Mutating a minibinder against an ester cyclase

The target is an ester cyclase from Actinomycetes.

Target sequence: MNLLEQKYERWNSRDFEGAAACYTEDGTHHDQTLGLTWTPKEFAEFTKLMFDVIPELRFEIVHSFQTDSYVAGELVMYGRFENDIGDVKATGKPLKVHVATFGEIRDGKIHRMTDYYNKLELTGEA

Starting binder sequence: MSAISKEFADVVLNDDIDSDELDELFDELLKKVTTSKDKIEFTMPYIVALVIVAEREAEKRKKGLN

Computed backbone of the complex, before any changes:
Amino acid sequence: MNLLEQKYERWNSRDFEGAAACYTEDGTHHDQTLGLTWTPKEFAEFTKLMFDVIPELRFEIVHSFQTDSYVAGELVMYGRFENDIGDVKATGKPLKVHVATFGEIRDGKIHRMTDYYNKLELTGEA
Amino acid sequence: MSAISKEFADVVLNDDIDSDELDELFDELLKKVTTSKDKIEFTMPYIVALVIVAEREAEKRKKGLN
């Protein structure tokens, strides 16, 4: 089972600390589409909030591969915006977002992971 | 909820902005983020706001609104 598979198995099981542990201590996660960079701890905390808003959120891996230095894959993110966040009301909108992800491996862990996706799929316009 | 996340809610409720204006607001507010807590708490409201604005734009197109 490669690092991407390990990460998302843990993530889908809501083991966010276990998913963060797939990264090096100084590792980073990048959302290229939104222009955000997260530490693994920040990403784990953000992911908890995502599940509060989108309780059925999950990733499916379509393809993945790993070398000694890189892991990559094609994912689909599923869910539905079911719950409010603060004053912003739940839309009830379903999600289906295709994601390309690339990771650099260091010391047997993800050192730098970057996600690419079409923002219009996030909003449901694509 | 942080003050930054409340700005997104206020804009969505009070202004008829488009997706580009919302993205500009996000970029502007991101420059003000100094803590992990604020970054975490403002990002999800932005994503939900994107969905709301996109639905408004799609409704205009479906109805042929001018």

All structures and binding effects described here are computed predictions rather than measurements.

The first variant carries E41D, in binder helix 3, where the glutamate only grazes target L49. Predicted binding is essentially unchanged, and the starting design remains the incumbent. Aspartate grazes the same leucine, so the extra length of glutamate seems to add little.

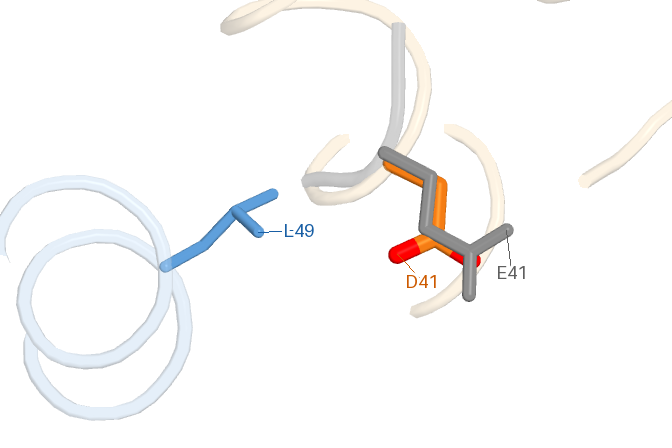
E41D beside target L49, with the old side chain in gray, the new one in orange and the target in blue. These views use one predicted model apiece and draw its polar contacts as dashes; the description keeps to bonds found in a majority of the models.

Mutation I47R replaces a helix 3 isoleucine that rests against target L34, F81 and L122. The variant is inferior by the score and is dropped. It cannot be placed reliably on the target, but a long, charged side chain probably suits this hydrophobic patch poorly.

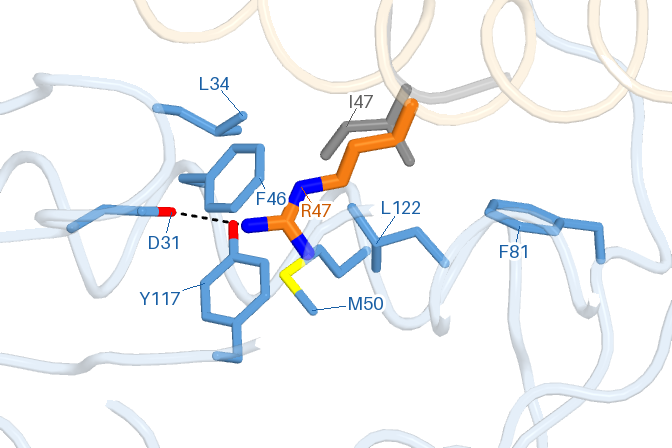
I47R among target residues including L34, F46, F81 and L122.

In helix 1, K6R changes a lysine that has no consistent contact with the target. The variant ties with the incumbent and is not kept. Arginine finds no lasting partner either, as might be expected of a conservative swap outside the interface.

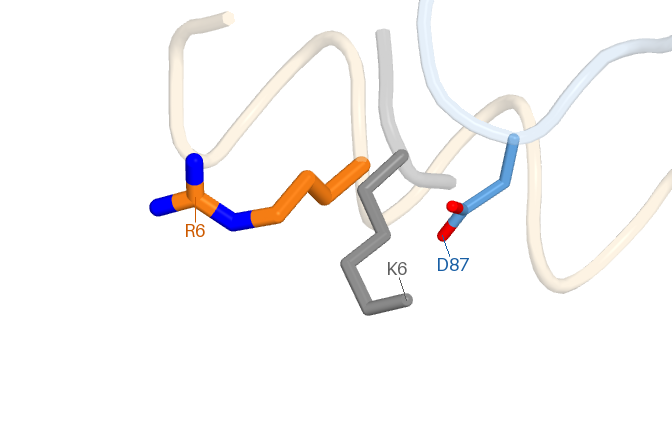
K6R shown with target D87.

I52V shortens a helix 3 side chain lying against target T91. Predicted binding stays about level, and isoleucine is retained. Valine only brushes that threonine, while binder V12 gains contact with target V88, so a small loss and a small gain may cancel.

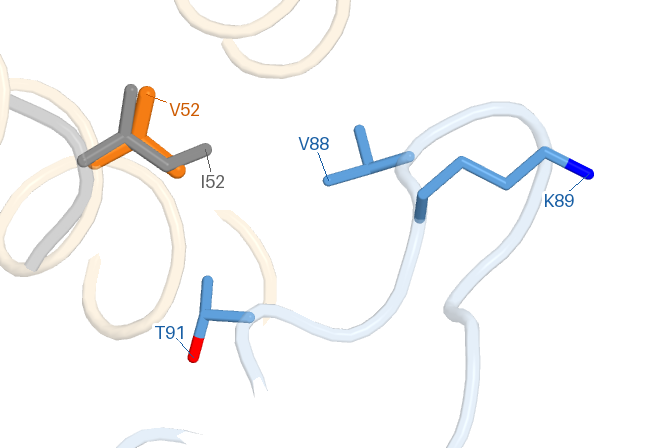
I52V with target V88, K89 and T91.

Farther along helix 3, R61Q removes a positive charge in marginal contact with target E125. The score hardly moves, and the incumbent stands. Glutamine makes no persistent contact, which suggests that the arginine contributes little despite the opposite charge nearby.

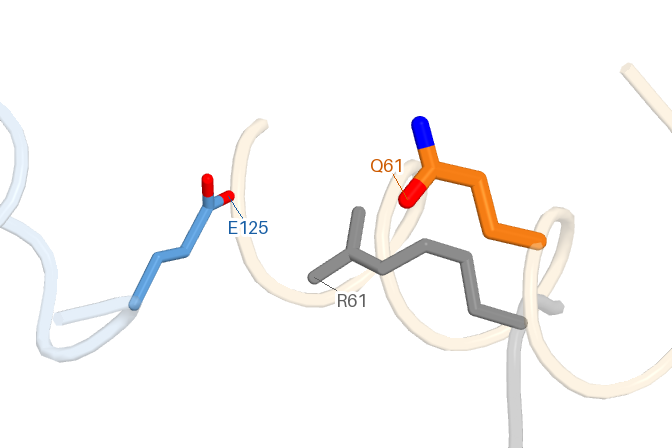
R61Q shown with target E125.

I40M puts a flexible, unbranched side chain where a helix 3 isoleucine sits against target E45 and F46. It is predicted to weaken binding and is discarded. Methionine keeps those contacts and also reaches target W38 and E42, but binder M44 loses target L49. The longer side chain may disturb its neighbor's fit, so touching more residues need not help.

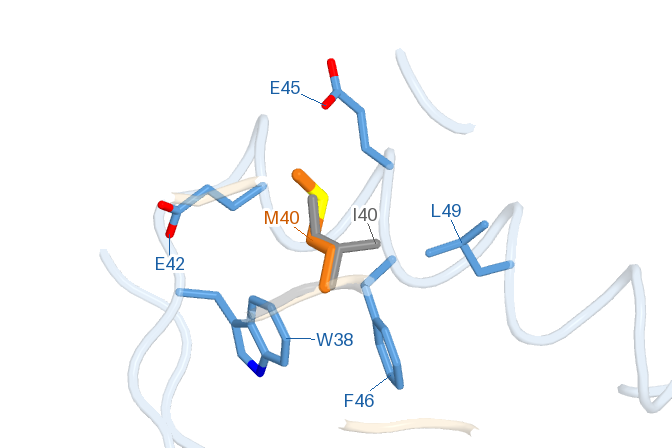
I40M with target W38, E42, E45, F46 and L49.

Mutation E55K reverses the charge of a helix 3 residue that lightly touches target K93. This variant is far inferior by the score, so glutamate stays. No dependable bound arrangement emerges, though repulsion between the two lysines is a plausible cause.

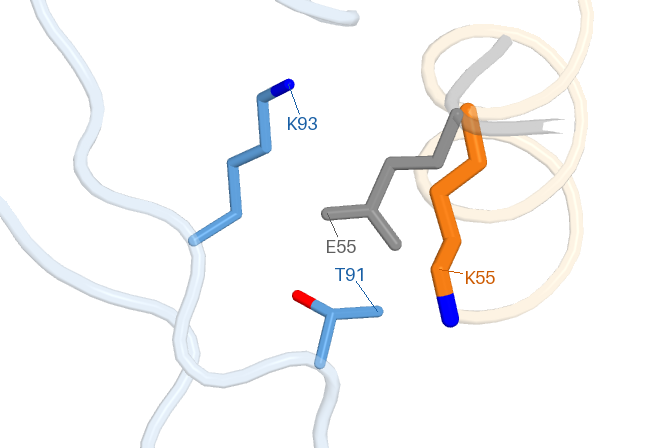
E55K laid onto the incumbent's pose, with target T91 and K93.

R61K exchanges the binder arginine that skims target E125 for another positive residue. Predicted binding is much the same, and the mutation is not adopted. Lysine, like glutamine, has no steady partner here, so the position appears tolerant with or without its charge.

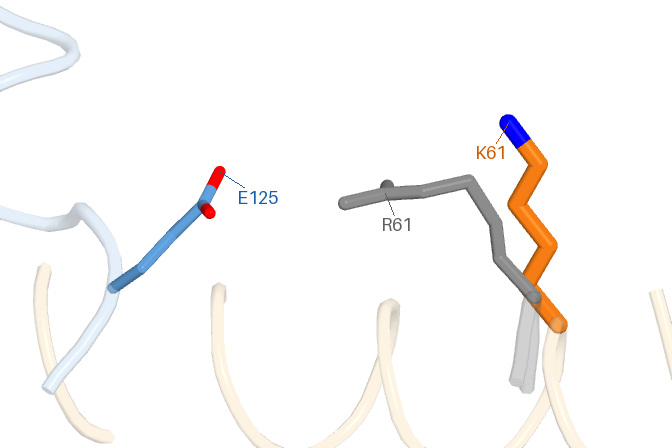
R61K shown with target E125.

E41G removes the binder side chain that grazes target L49. It is predicted to weaken binding greatly and is rejected. The complex cannot be modelled with confidence, and so faint a contact does not explain the loss. Since aspartate is tolerated, glycine's backbone flexibility may be the problem, loosening the helix that carries most of the interface.

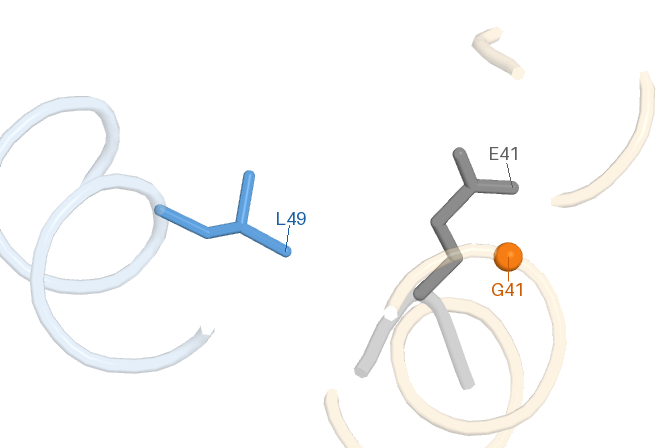
E41G laid onto the incumbent's pose, with target L49.

V51Q introduces a longer, polar side chain where a helix 3 valine meets target F81, T91 and K93. The mutation is predicted to strengthen binding, and this variant becomes the incumbent. Glutamine keeps those contacts, reaches target T123, and hydrogen bonds to target T91 and the backbone of target L122. Its amide can both donate and accept hydrogen bonds, which probably suits this polar edge of the hydrophobic patch. Binder L50 also gains contact with target L122. Binder E57 is no longer close to the like charge of target E125, although binder D10 now approaches that of target D87.

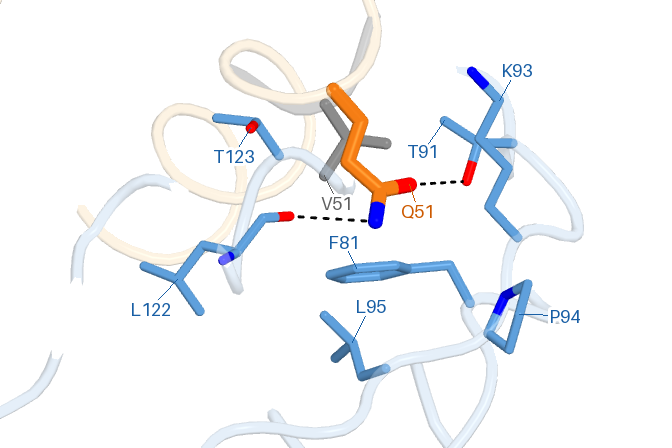
V51Q among target residues including F81, T91, K93, L122 and T123.

On the new incumbent, I40S puts a small polar residue in place of the isoleucine that lies against target E42, E45 and F46. By the score it is far inferior, and it is dropped. Its placement on the target is uncertain. Serine likely gives up the nonpolar bulk that covers the target's F46 ring, and taken with the methionine result, this suggests that both size and shape matter.

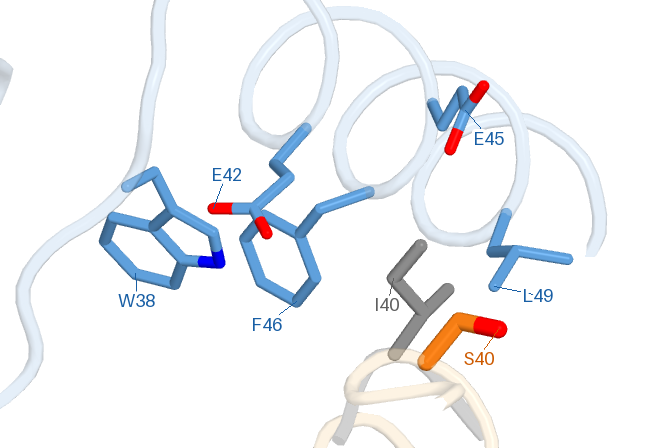
I40S with target W38, E42, E45, F46 and L49.

Q51E turns the binder amide that hydrogen bonds to target T91 and L122 into a carboxylate of similar size. The change is predicted to weaken binding, so glutamine stays. Glutamate forms a salt bridge with target K93 but loses both hydrogen bonds and the contact with target F81, while binder M1 leaves target I85. The new charge pair apparently does not repay these losses and the cost of taking a charge partly out of water.

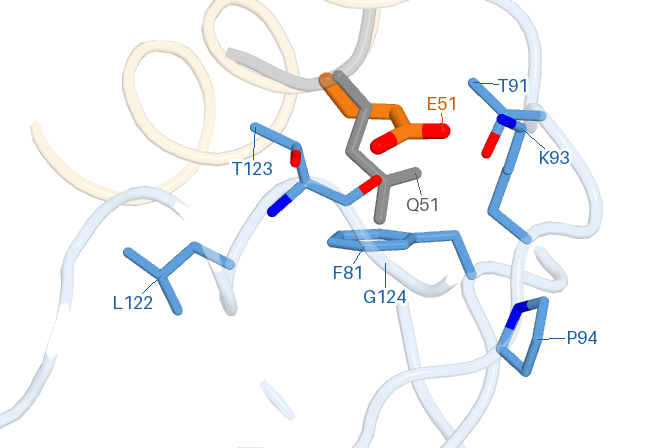
Q51E among target residues including F81, T91, K93 and T123.

In helix 2, D23N neutralizes an aspartate that forms a salt bridge with target K119. The variant is about even with the incumbent, which is retained. Asparagine makes only glancing contact with the lysine, so the bridge seems to be worth little, as is common when water competes for the charges.

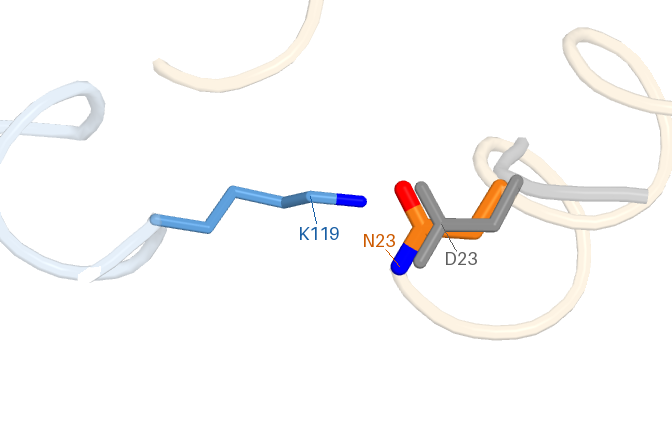
D23N shown with target K119.

Q51Y places an aromatic ring where the binder glutamine contacts target F81, K93 and T123 and hydrogen bonds to target T91 and L122. It is predicted to weaken binding sharply and is discarded. Tyrosine keeps the bond to the target's L122 backbone and reaches target L95, but loses target T91. Contacts shift elsewhere too: binder V48 and I52 gain target I85 and V88, respectively, while binder M1 and L13 lose target I85 and D87. The ring may be too bulky to fit without reseating the binder. Valine, glutamate and tyrosine all lack glutamine's hydrogen bond to target T91, which hints that this bond matters.

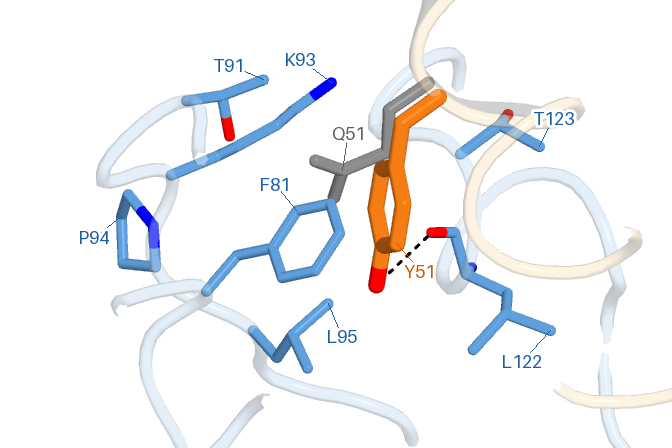
Q51Y among target residues including F81, T91, K93, L95 and L122.

P45I replaces a proline within helix 3 that leans on target I85. The variant is far superior by the score and becomes the incumbent, carrying V51Q with it. Isoleucine touches the same target residue, so no new partner at this position explains the gain. Proline lacks the backbone NH needed for helical hydrogen bonding, and replacing it plausibly gives a more regular helix while keeping a hydrophobic contact. Consistent with a change in seating, binder I40 now also reaches target W38 and L49. Binder M1 moves from target I85 to target D87, which loses both its contact with binder L13 and the nearby like charge of binder D10.

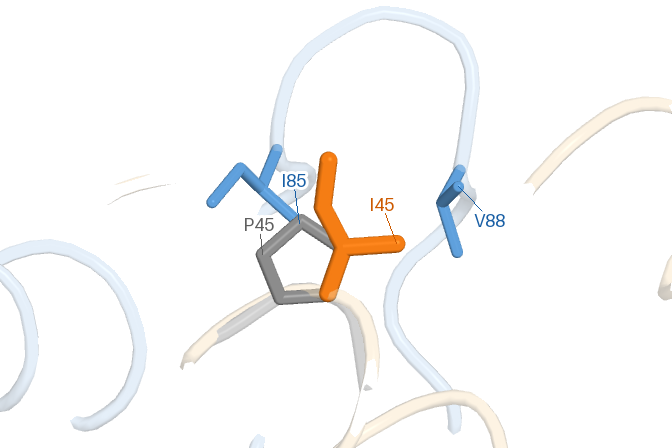
P45I with target I85 and V88.

K39G removes a helix 3 lysine that hydrogen bonds to the backbone of target T37, lies along target W38 and forms a salt bridge with target E42. The mutation is predicted to weaken binding and is not kept. Glycine retains only a slight touch on the tryptophan, although binder Q51 gains packing against target T91. The lost lysine interactions probably account for the decline, perhaps along with a more flexible helix.

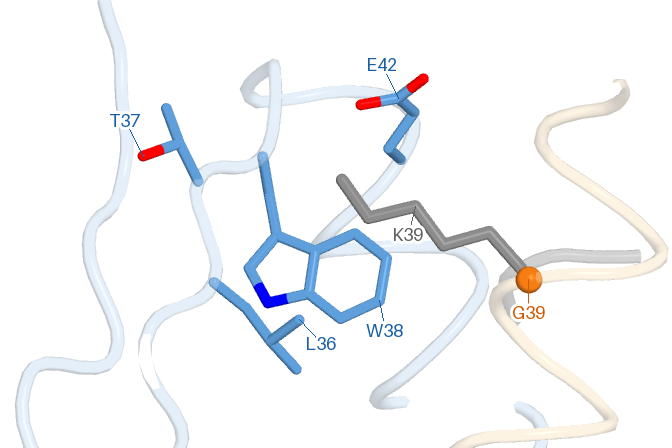
K39G with target L36, T37, W38 and E42.

The best design overall combines V51Q and P45I. It is far superior to the starting design by the score, and its interface is predicted with confidence.

Final binder sequence: MSAISKEFADVVLNDDIDSDELDELFDELLKKVTTSKDKIEFTMIYIVALQIVAEREAEKRKKGLN

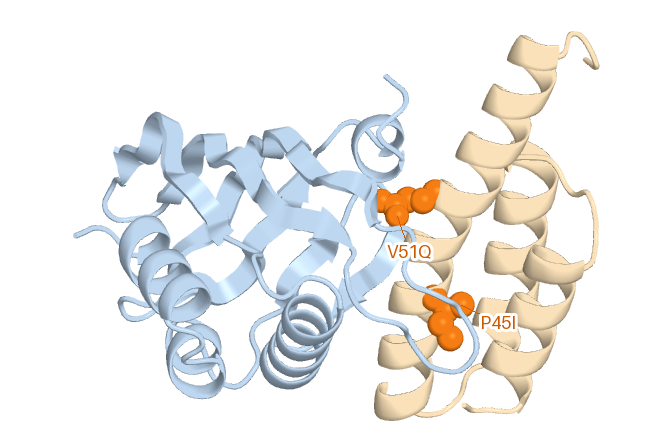
The final complex, with the target in pale blue, the binder in pale orange and the side chains of binder I45 and Q51 as orange spheres.

Against this target, the predictions favor a well-formed helix 3 with a hydrophobic central face. Binder I40, T43, M44, I47 and V48 cover a surface that includes target L34, L36, W38, F46, L49, F81 and V88, though of these binder positions only 40 and 47 are tested. Isoleucine is preferred to methionine or serine at 40, to arginine at 47, and strongly to proline at 45, beside target I85.

Around that face, the predictions favor well-matched polar residues on the binder: a neutral glutamine at 51 to bond with target T91 and the backbone of target L122, a lysine at 39 to engage target T37, W38 and E42, and a glutamate at 55, which forms a salt bridge with target K93 in the final model. Binder positions 6, 23, 52 and 61 tolerate the mild changes tried, as 41 tolerates aspartate. The changes to avoid, for predicted binding, are glycine or proline in the contacting stretch of helix 3, a charge in the hydrophobic patch, a positive residue at 55, and an acid or a bulky ring at 51.